Engineer: The target is the bacterial addiction module toxin RelE: MDYNFWFRAPRREGHRDLCRLDGSVRLRVLKALDKIAANPRPSSGSEPGYGKPLGNSGGTNLTGLFKVKLKRDGVRIVYKLEERDGVMLVIVIGMRTDDEVYREAARRKRAHGM

The starting nanobody, numbered sequentially along its chain, is: EVQLVESGGGLVQPGGSLRLSCAASRFTDNIPFMYWVRQAPGKGLEWVSEIDQESGTTKYPDSVKGRFTISRDNAKNTLYLQMNSLRPEDTAVYYCAALEFKSRGPYIRPTLYRGQGTLVTVSS

In silico complex, binder last:
Amino acid sequence: MDYNFWFRAPRREGHRDLCRLDGSVRLRVLKALDKIAANPRPSSGSEPGYGKPLGNSGGTNLTGLFKVKLKRDGVRIVYKLEERDGVMLVIVIGMRTDDEVYREAARRKRAHGM
Amino acid sequence: EVQLVESGGGLVQPGGSLRLSCAASRFTDNIPFMYWVRQAPGKGLEWVSEIDQESGTTKYPDSVKGRFTISRDNAKNTLYLQMNSLRPEDTAVYYCAALEFKSRGPYIRPTLYRGQGTLVTVSS
């Protein structure tokens, strides 16, 4: 199943993350999101893939989520895959440390019943 | 769908000025950002200017800051780029772009629209 990236409309938290980025970074992130959505799962054998699966560690439950780091801009992207609808749902975009991004992703996951 | 048409490109001498226009089919509250980007011969796309449609805030990279000014006329659905103190390295095809946030059910997808561009040549 091919995916397209999306943000969740009612809360708009991921959408707001995108809007807060500096303009050049935002344009690069949008291009990256399309690329990630084409291969959003982890690499497997010779198959390319961008996502790193996240788990539950230290009281932070991120099971079912994936992460990509954009090294050039120091941007982390956390997302969920909705296989039924072909949706790569963007949860967090942040120019923060892994720990800060993971805490926010966990908060949003809990807040949305994910 | 947002249609964008740039105009105002041409040949200008170093130190000269030029004003680009971008006619948009619509300016809606679903388009929070508009841009000018450029592509010099043999180079990739370079971001040149941004306007946040809600706040009116403008931003520029150091390469053009102080020389270029983005502005808009919402009544005419038109975006402008005033380029002053032009240099040969400003030679490029200039594109207008709009970032629209489209809703589909519970989801929002950002979509970037770009025009076909207008050529600016800065040469003696």
């Amino acid at each position: 199943m091919d995916y397209n990236f999306w943000f969740r409309a009612p809360r708009r938290e991921g959408h707001r993350d995108l809007c807060r980025l500096d303009g050049s970074v935002r344009l690069r992130v949008l291009k990256a999101l399309d690329k990630i959505a084409a291969n959003p799962r982890p690499s497997s054998g010779s198959e390319p893939g961008y996502g790193k699966p996240l788990g539950n560690s230290g009281g932070t439950n991120l099971t079912g989520l994936f992460k990509v780091k954009l090294k050039r801009d120091g941007v982390r992207i956390v997302y969920k895959l909705e296989e039924r609808d072909g949706v790569m749902l963007v949860i967090v975009i942040g120019m923060r440390t892994d720990d800060e991004v993971y805490r926010e992703a966990a908060r949003r996951k809990r807040a949305h019943g994910m | 769908e947002v249609q964008l048409v740039e105009s105002g490109g041409g040949l200008v001498q170093p130190g000269g000025s030029l004003r680009l226009s971008c006619a948009a089919s619509r300016f809606t509250d679903n388009i929070p950002f508009m841009y000018w980007v450029r592509q010099a011969p043999g180079k990739g796309l370079e971001w040149v200017s941004e306007i946040d449609q809600e706040s009116g805030t403008t931003k520029y990279p150091d390469s053009v800051k102080g020389r270029f000014t983005i502005s808009r006329d919402n009544a005419k659905n038109t975006l402008y780029l005033q380029m002053n103190s032009l240099r040969p390295e400003d030679t490029a095809v200039y594109y207008c772009a709009a970032l629209e946030f489209k809703s589909r059910g519970p989801y929002i997808r950002p979509t970037l629209y770009r025009g076909q561009g207008t050529l600016v040549t800065v040469s003696s």

Analyst: All structures and effects on binding here are computed predictions, not measurements.

Engineer: What happens when the nanobody takes E50R and R109Y?

Analyst: The pair is predicted to be strongly deleterious. In the starting design, E50 forms a salt bridge with target R26, while R109 lies against target F5 and W6, hydrogen bonds to the F5 backbone and pairs with target D34. The mutant cannot be placed reliably, so its contacts are unknown. An arginine facing R26 plausibly causes repulsion, though the mutations are not separated. The starting design remains the template, the best so far, on which the next step builds.

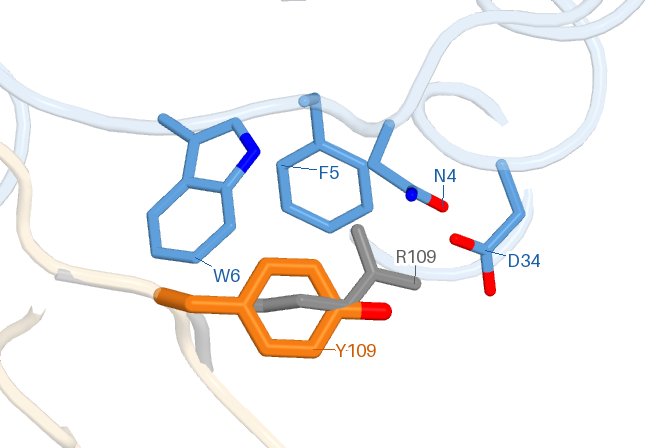
R109Y near target F5, W6 and D34, with the old side chain gray, the new one orange and target residues blue. Each close-up shows one of several predicted models, with close polar atoms joined by dashes; the text counts only contacts that most of the models share.

Engineer: What about F101Q with R109L?

Analyst: The predicted effect is negative, so the template stays. F101, in CDR3, normally covers H15, L18 and C19 on a target helix. Polar glutamine may suit that patch poorly, and leucine cannot make the polar contacts of R109. With no dependable model of this complex, the cause is uncertain.

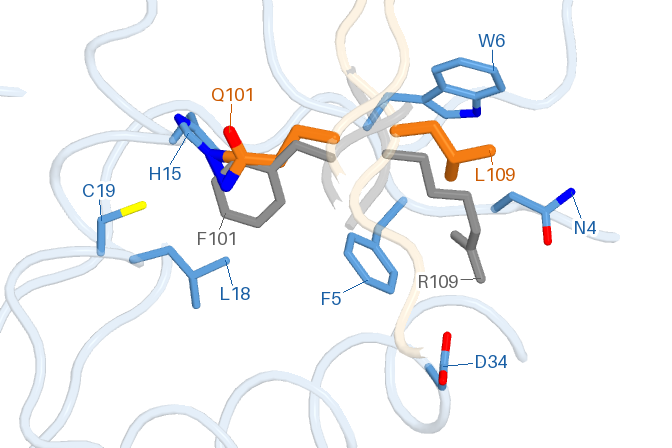
R109L and F101Q with target F5, W6, H15, L18, C19 and D34.

Engineer: How do E54R and S103D fare?

Analyst: They are predicted to be beneficial, and both enter the template. S103 has no stable partner, whereas D103 forms a salt bridge with target R12. Position 54, in CDR2, makes no lasting contact either way. The new charge pair is the likelier explanation, though it is not isolated. Elsewhere, framework W47 gains contact with target L27, and binder R109 loses its packing on target F5 and its bridge to D34.

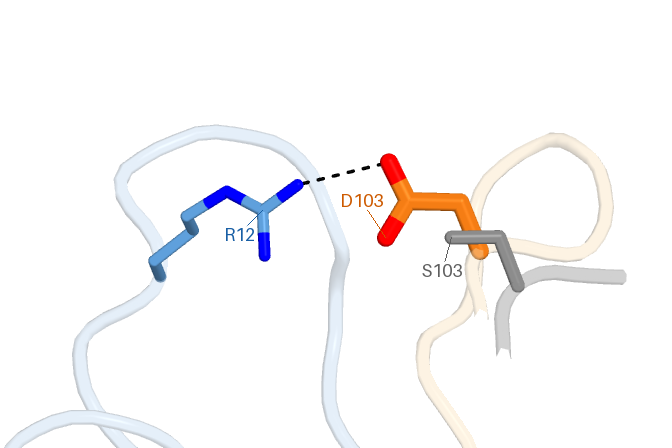
S103D beside target R12.

Engineer: And F101M with I108P on that template?

Analyst: This step is predicted to diminish binding and is not kept. M101 reaches the same target residues as phenylalanine. P108 keeps the backbone hydrogen bond to target F7, but trades the isoleucine's packing against target R8 and R12 for F7 and H15. Binder R104 also loses target W6, and binder Y107 loses target V87. Proline may distort the loop, or methionine may fill its site less well than a ring.

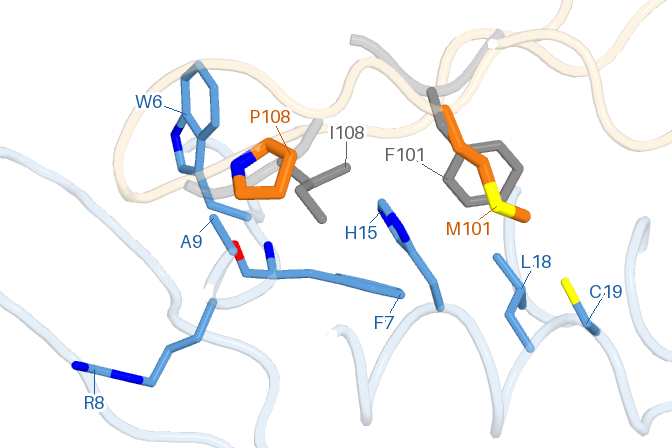
I108P and F101M with target F7, R8, A9, H15, L18 and C19.

Engineer: What do Y35W and Y107A do?

Analyst: Their predicted effect is strongly negative, and neither is retained. Y35, in CDR1, hydrogen bonds to target R26 and rests on L27, while Y107 covers target W6, V87 and L89. No trustworthy arrangement emerges for the mutant. Tryptophan is bulkier and lacks the hydroxyl, and alanine removes a whole ring, so either could be responsible.

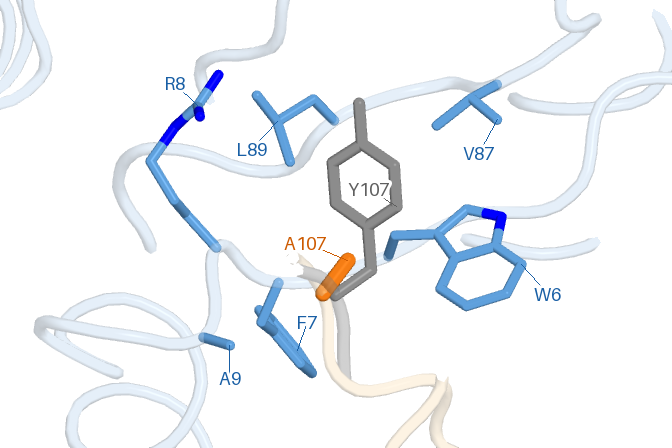
Y107A with target W6, V87 and L89.

Engineer: Next come P32R and P106E.

Analyst: These are predicted to boost binding greatly, and both join the template. P32 has no steady contact, and R32 only grazes target C19. E106 keeps the backbone hydrogen bond that proline makes with target A9. Binder I108 gains target H15, while binder P110 loses target L18. Such small shifts do not explain so large a gain. Replacing the prolines might let the loops settle more favorably.

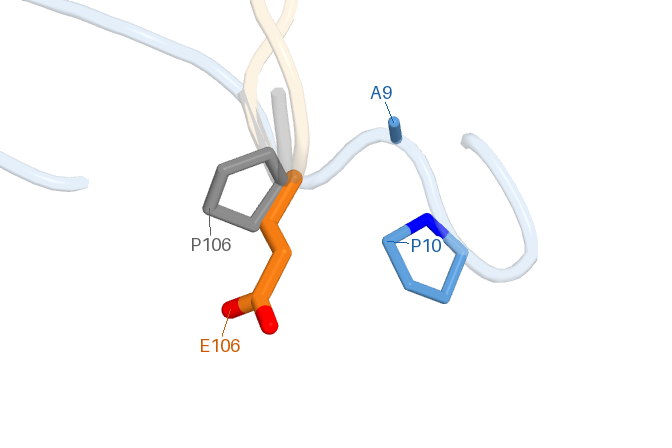
P106E beside target A9 and P10.

Engineer: What is the effect of K59G with L112I?

Analyst: It is predicted to be neutral, leaving the template as it is. Glycine removes a glancing contact between K59 and target D22. At binder position 112, the contact moves from target L27 to L30, a turn along the same helix. One hydrophobic contact appears to substitute for another.

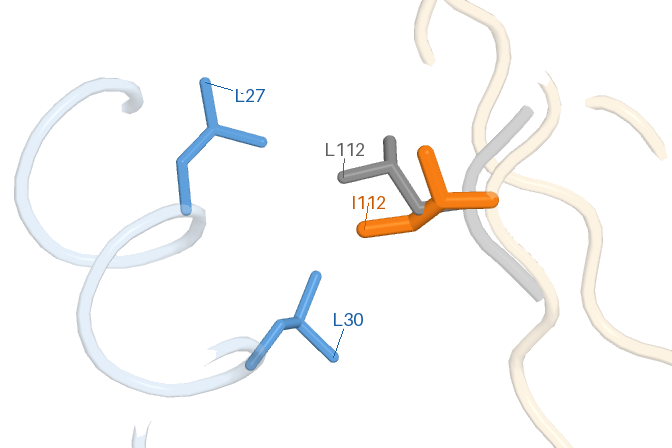
L112I with target L27 and L30.

Engineer: And R109N with L112Y?

Analyst: That combination is predicted to be deleterious and is dropped. R109 now lies against target N4 and W6, and the shorter asparagine keeps only W6. Y112 still meets target L27, as leucine does. A large ring with a hydroxyl may fit there less well than a compact aliphatic group, but the contacts do not settle it.

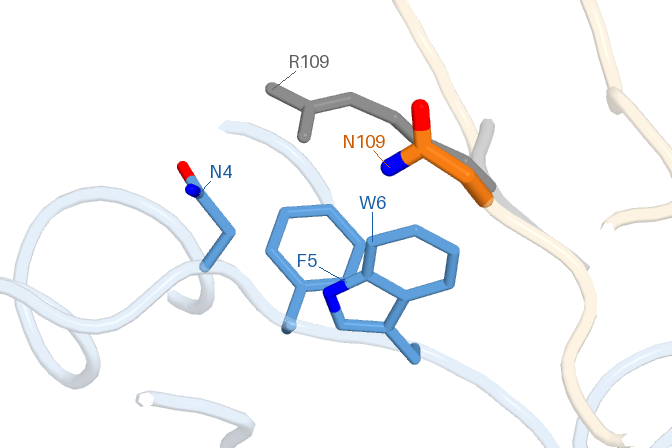
R109N with target N4, F5 and W6.

Engineer: Suppose phenylalanine and leucine trade places, as F101L and L112F.

Analyst: The swap is predicted to diminish binding sharply, so the template holds. L101 keeps target H15 but loses L18 and C19, and binder I108 loses target R8. F112 stays on target L27. This suggests that position 101 needs reach as well as hydrophobicity, although the ring at 112 may share the blame.

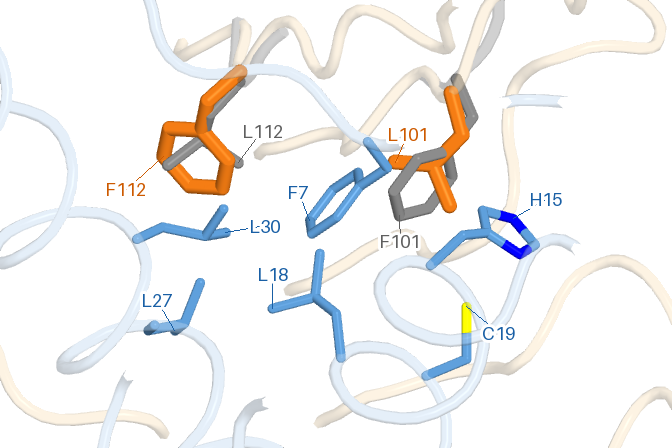
F101L and L112F with target H15, L18, C19, L27 and L30.

Engineer: What about R104Q with I108P?

Analyst: The predicted effect is strongly negative, and both are discarded. Q104 gives up the arginine's contact with target W6. This time P108 loses the backbone hydrogen bond to target F7 and the packing on F7, R8 and R12, keeping only A9 and H15. Proline has no amide hydrogen and restricts the backbone, so it probably pairs poorly with this target strand.

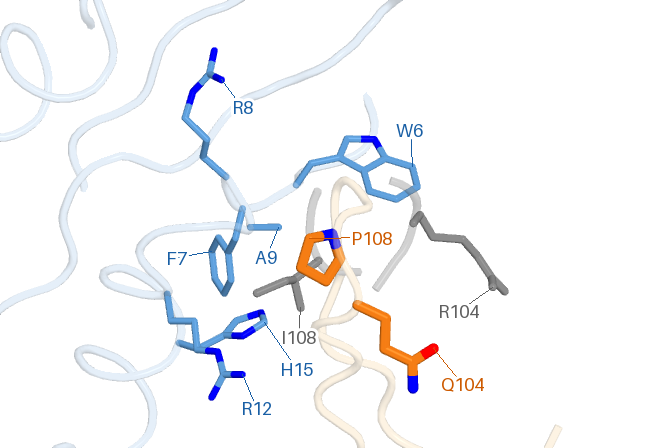
I108P and R104Q with target W6, F7, R8, A9, R12 and H15.

Engineer: How does Y107N with L112Y come out?

Analyst: It is predicted to be highly deleterious and is not carried forward. N107 still touches target W6 but no longer reaches L89, and binder I108 loses target R8. Y112 again meets target L27. A small polar residue likely covers the W6 and L89 surface poorly, and tyrosine at 112 may add its own cost.

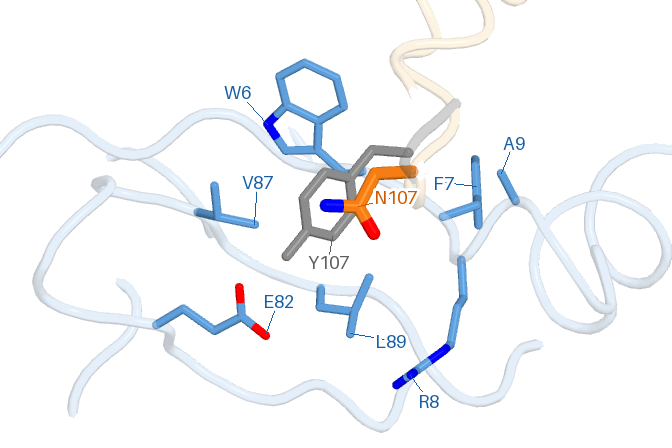
Y107N with target W6, R8, V87 and L89.

Engineer: And E50G with Y107W?

Analyst: Predicted binding is essentially unchanged, and the template stays. G50 loses the salt bridge to target R26, while W107 keeps target W6 and L89 and adds R8. Either the bridge matters little or the larger ring makes up for it.

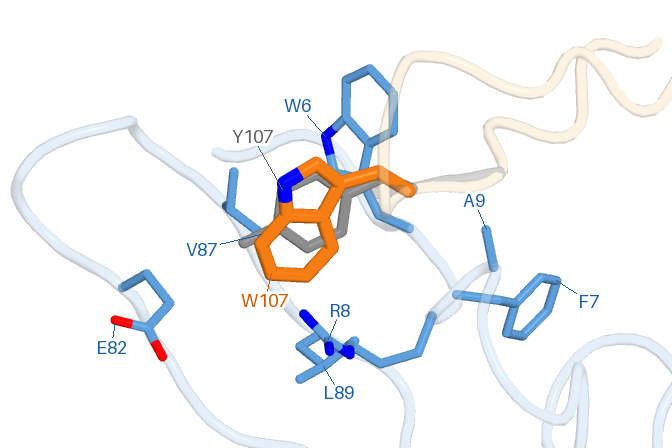
Y107W with target W6, R8 and L89.

Engineer: What happens with F33H and Y35K, both in CDR1?

Analyst: They are predicted to diminish binding severely and are set aside. In the template, F33 rests against target C19 and R26, and Y35 engages target R26 and L27. The mutant has no reliable binding geometry. Histidine is less hydrophobic, and lysine would bring positive charge toward R26, so both could hurt.

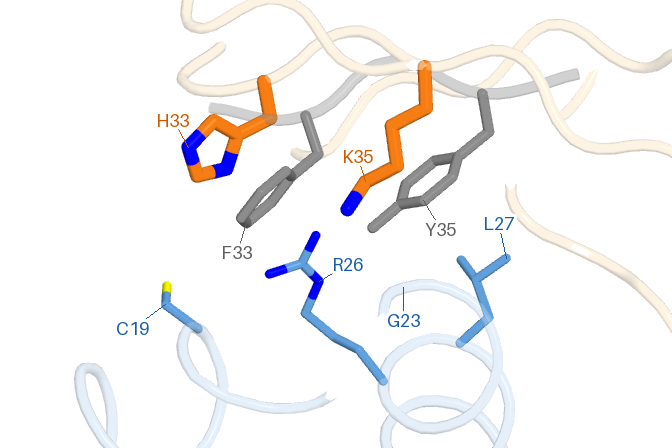
Y35K and F33H with target C19, G23, R26 and L27.

Engineer: What about F101Q with Y107F?

Analyst: The predicted effect is negative, so neither is adopted. F107 preserves the tyrosine's contacts with target W6 and L89. Q101 gains a hydrogen bond to target H15 but leaves L18 and C19. That lost nonpolar coverage looks the more likely cause, though the missing hydroxyl at 107 cannot be ruled out.

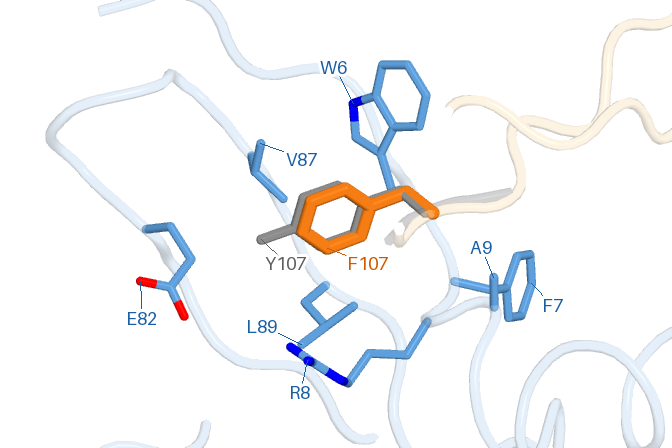
Y107F with target W6, E82, V87 and L89.

Engineer: How do E50D and R109G compare with the template?

Analyst: They are predicted to be neutral and are not kept. The shorter D50 only brushes target G23 and R26, without the salt bridge. G109 loses target N4 and scarcely reaches W6. With no new packing to compensate, neither original side chain seems essential in this template.

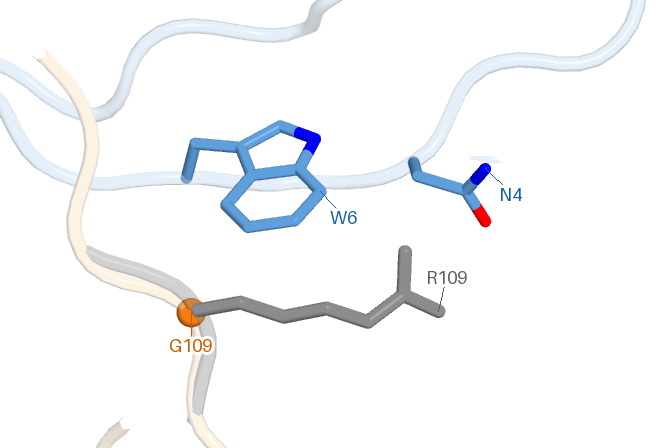
R109G with target N4 and W6.

Engineer: And E50T with D103I?

Analyst: The predicted effect is again neutral, and the template is unchanged. T50 makes only faint contact with target G23 and R26, as I103 does with target A9 and R12. Both salt bridges disappear at no evident cost, which cautions against crediting the earlier gain to D103 alone.

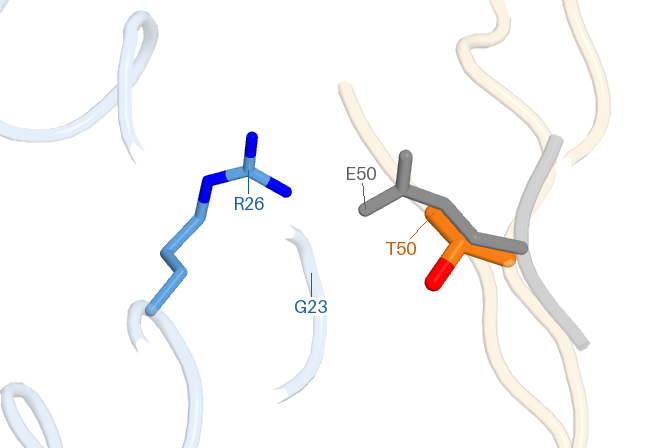
E50T beside target G23 and R26.

Engineer: What do Y35K and D103Y give?

Analyst: This step is predicted to be strongly deleterious and is rejected. K35 loses the hydrogen bond to target R26 and the contact with L27, and puts its positive charge close to R26. Y103 exchanges the salt bridge for packing on target A9 and R12. New contacts elsewhere, including a hydrogen bond from binder Y107 to target E82, do not rescue it. Since position 103 appears to tolerate isoleucine, K35 is the likelier cause.

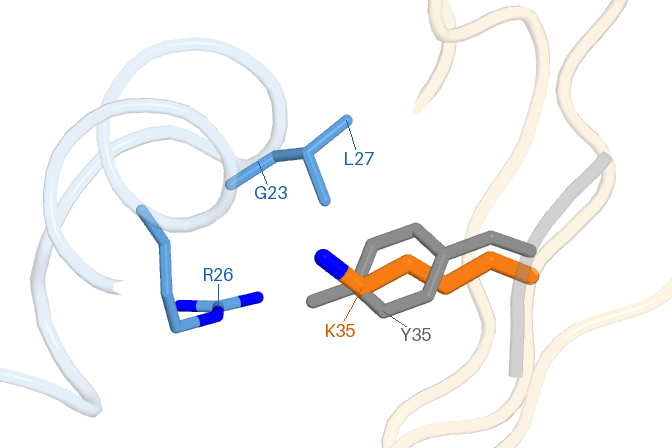
Y35K with target G23, R26 and L27.

Engineer: What about N30S with R104T?

Analyst: The predicted effect is positive, and both enter the template. Position 30 has no lasting contact before or after, and T104 loses the arginine's contact with target W6. Binder P110 now meets W6, while binder I108 loses target R8. CDR3 may sit differently, but the contacts do not clearly explain the gain.

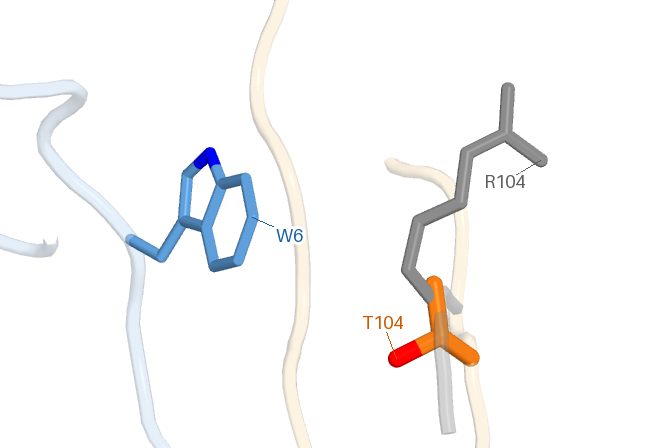
R104T beside target W6.

Engineer: Which design is best overall?

Analyst: The one carrying N30S, P32R, E54R, S103D, R104T and P106E. It has a confidently modelled interface and is predicted to bind far better than the start: EVQLVESGGGLVQPGGSLRLSCAASRFTDSIRFMYWVRQAPGKGLEWVSEIDQRSGTTKYPDSVKGRFTISRDNAKNTLYLQMNSLRPEDTAVYYCAALEFKDTGEYIRPTLYRGQGTLVTVSS

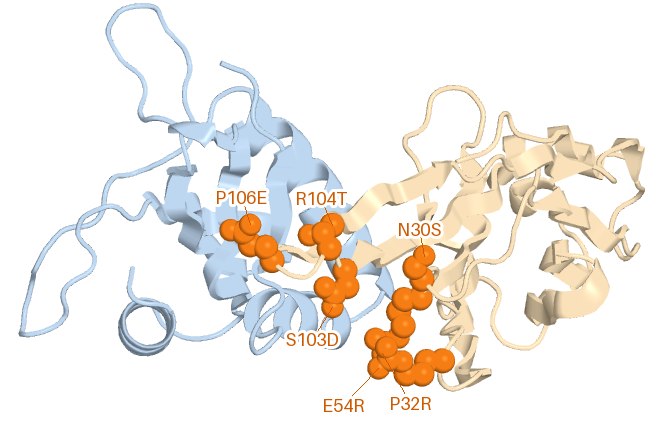
The final complex, with the target pale blue, the binder pale orange and side chains that differ from the start as orange spheres.

Engineer: So what does this target want from a binder?

Analyst: The predictions favor aromatic coverage of the target's helices: binder F33 on C19 and R26, binder Y35 on R26 and L27, and binder F101 across H15, L18 and C19. Nearby, binder position 112 fares better with leucine or isoleucine than with a ring. Along the target's strands, they favor an aromatic at binder position 107 against W6 and L89, with binder P110 on F5, W6 and F7. Backbone hydrogen bonds join binder I108 to target F7 and binder E106 to target A9.

The predicted gains come in pairs around that core: R32 with E106 most strongly, R54 with D103, and S30 with T104. Because every mutation has a partner, individual preferences remain inferences. The salt bridges from binder positions 50 and 103 and the side chain at 109 look dispensable. The predictions argue against positive charge at 35 or 50 near target R26, proline at 108, and giving up the rings at 101 and 107.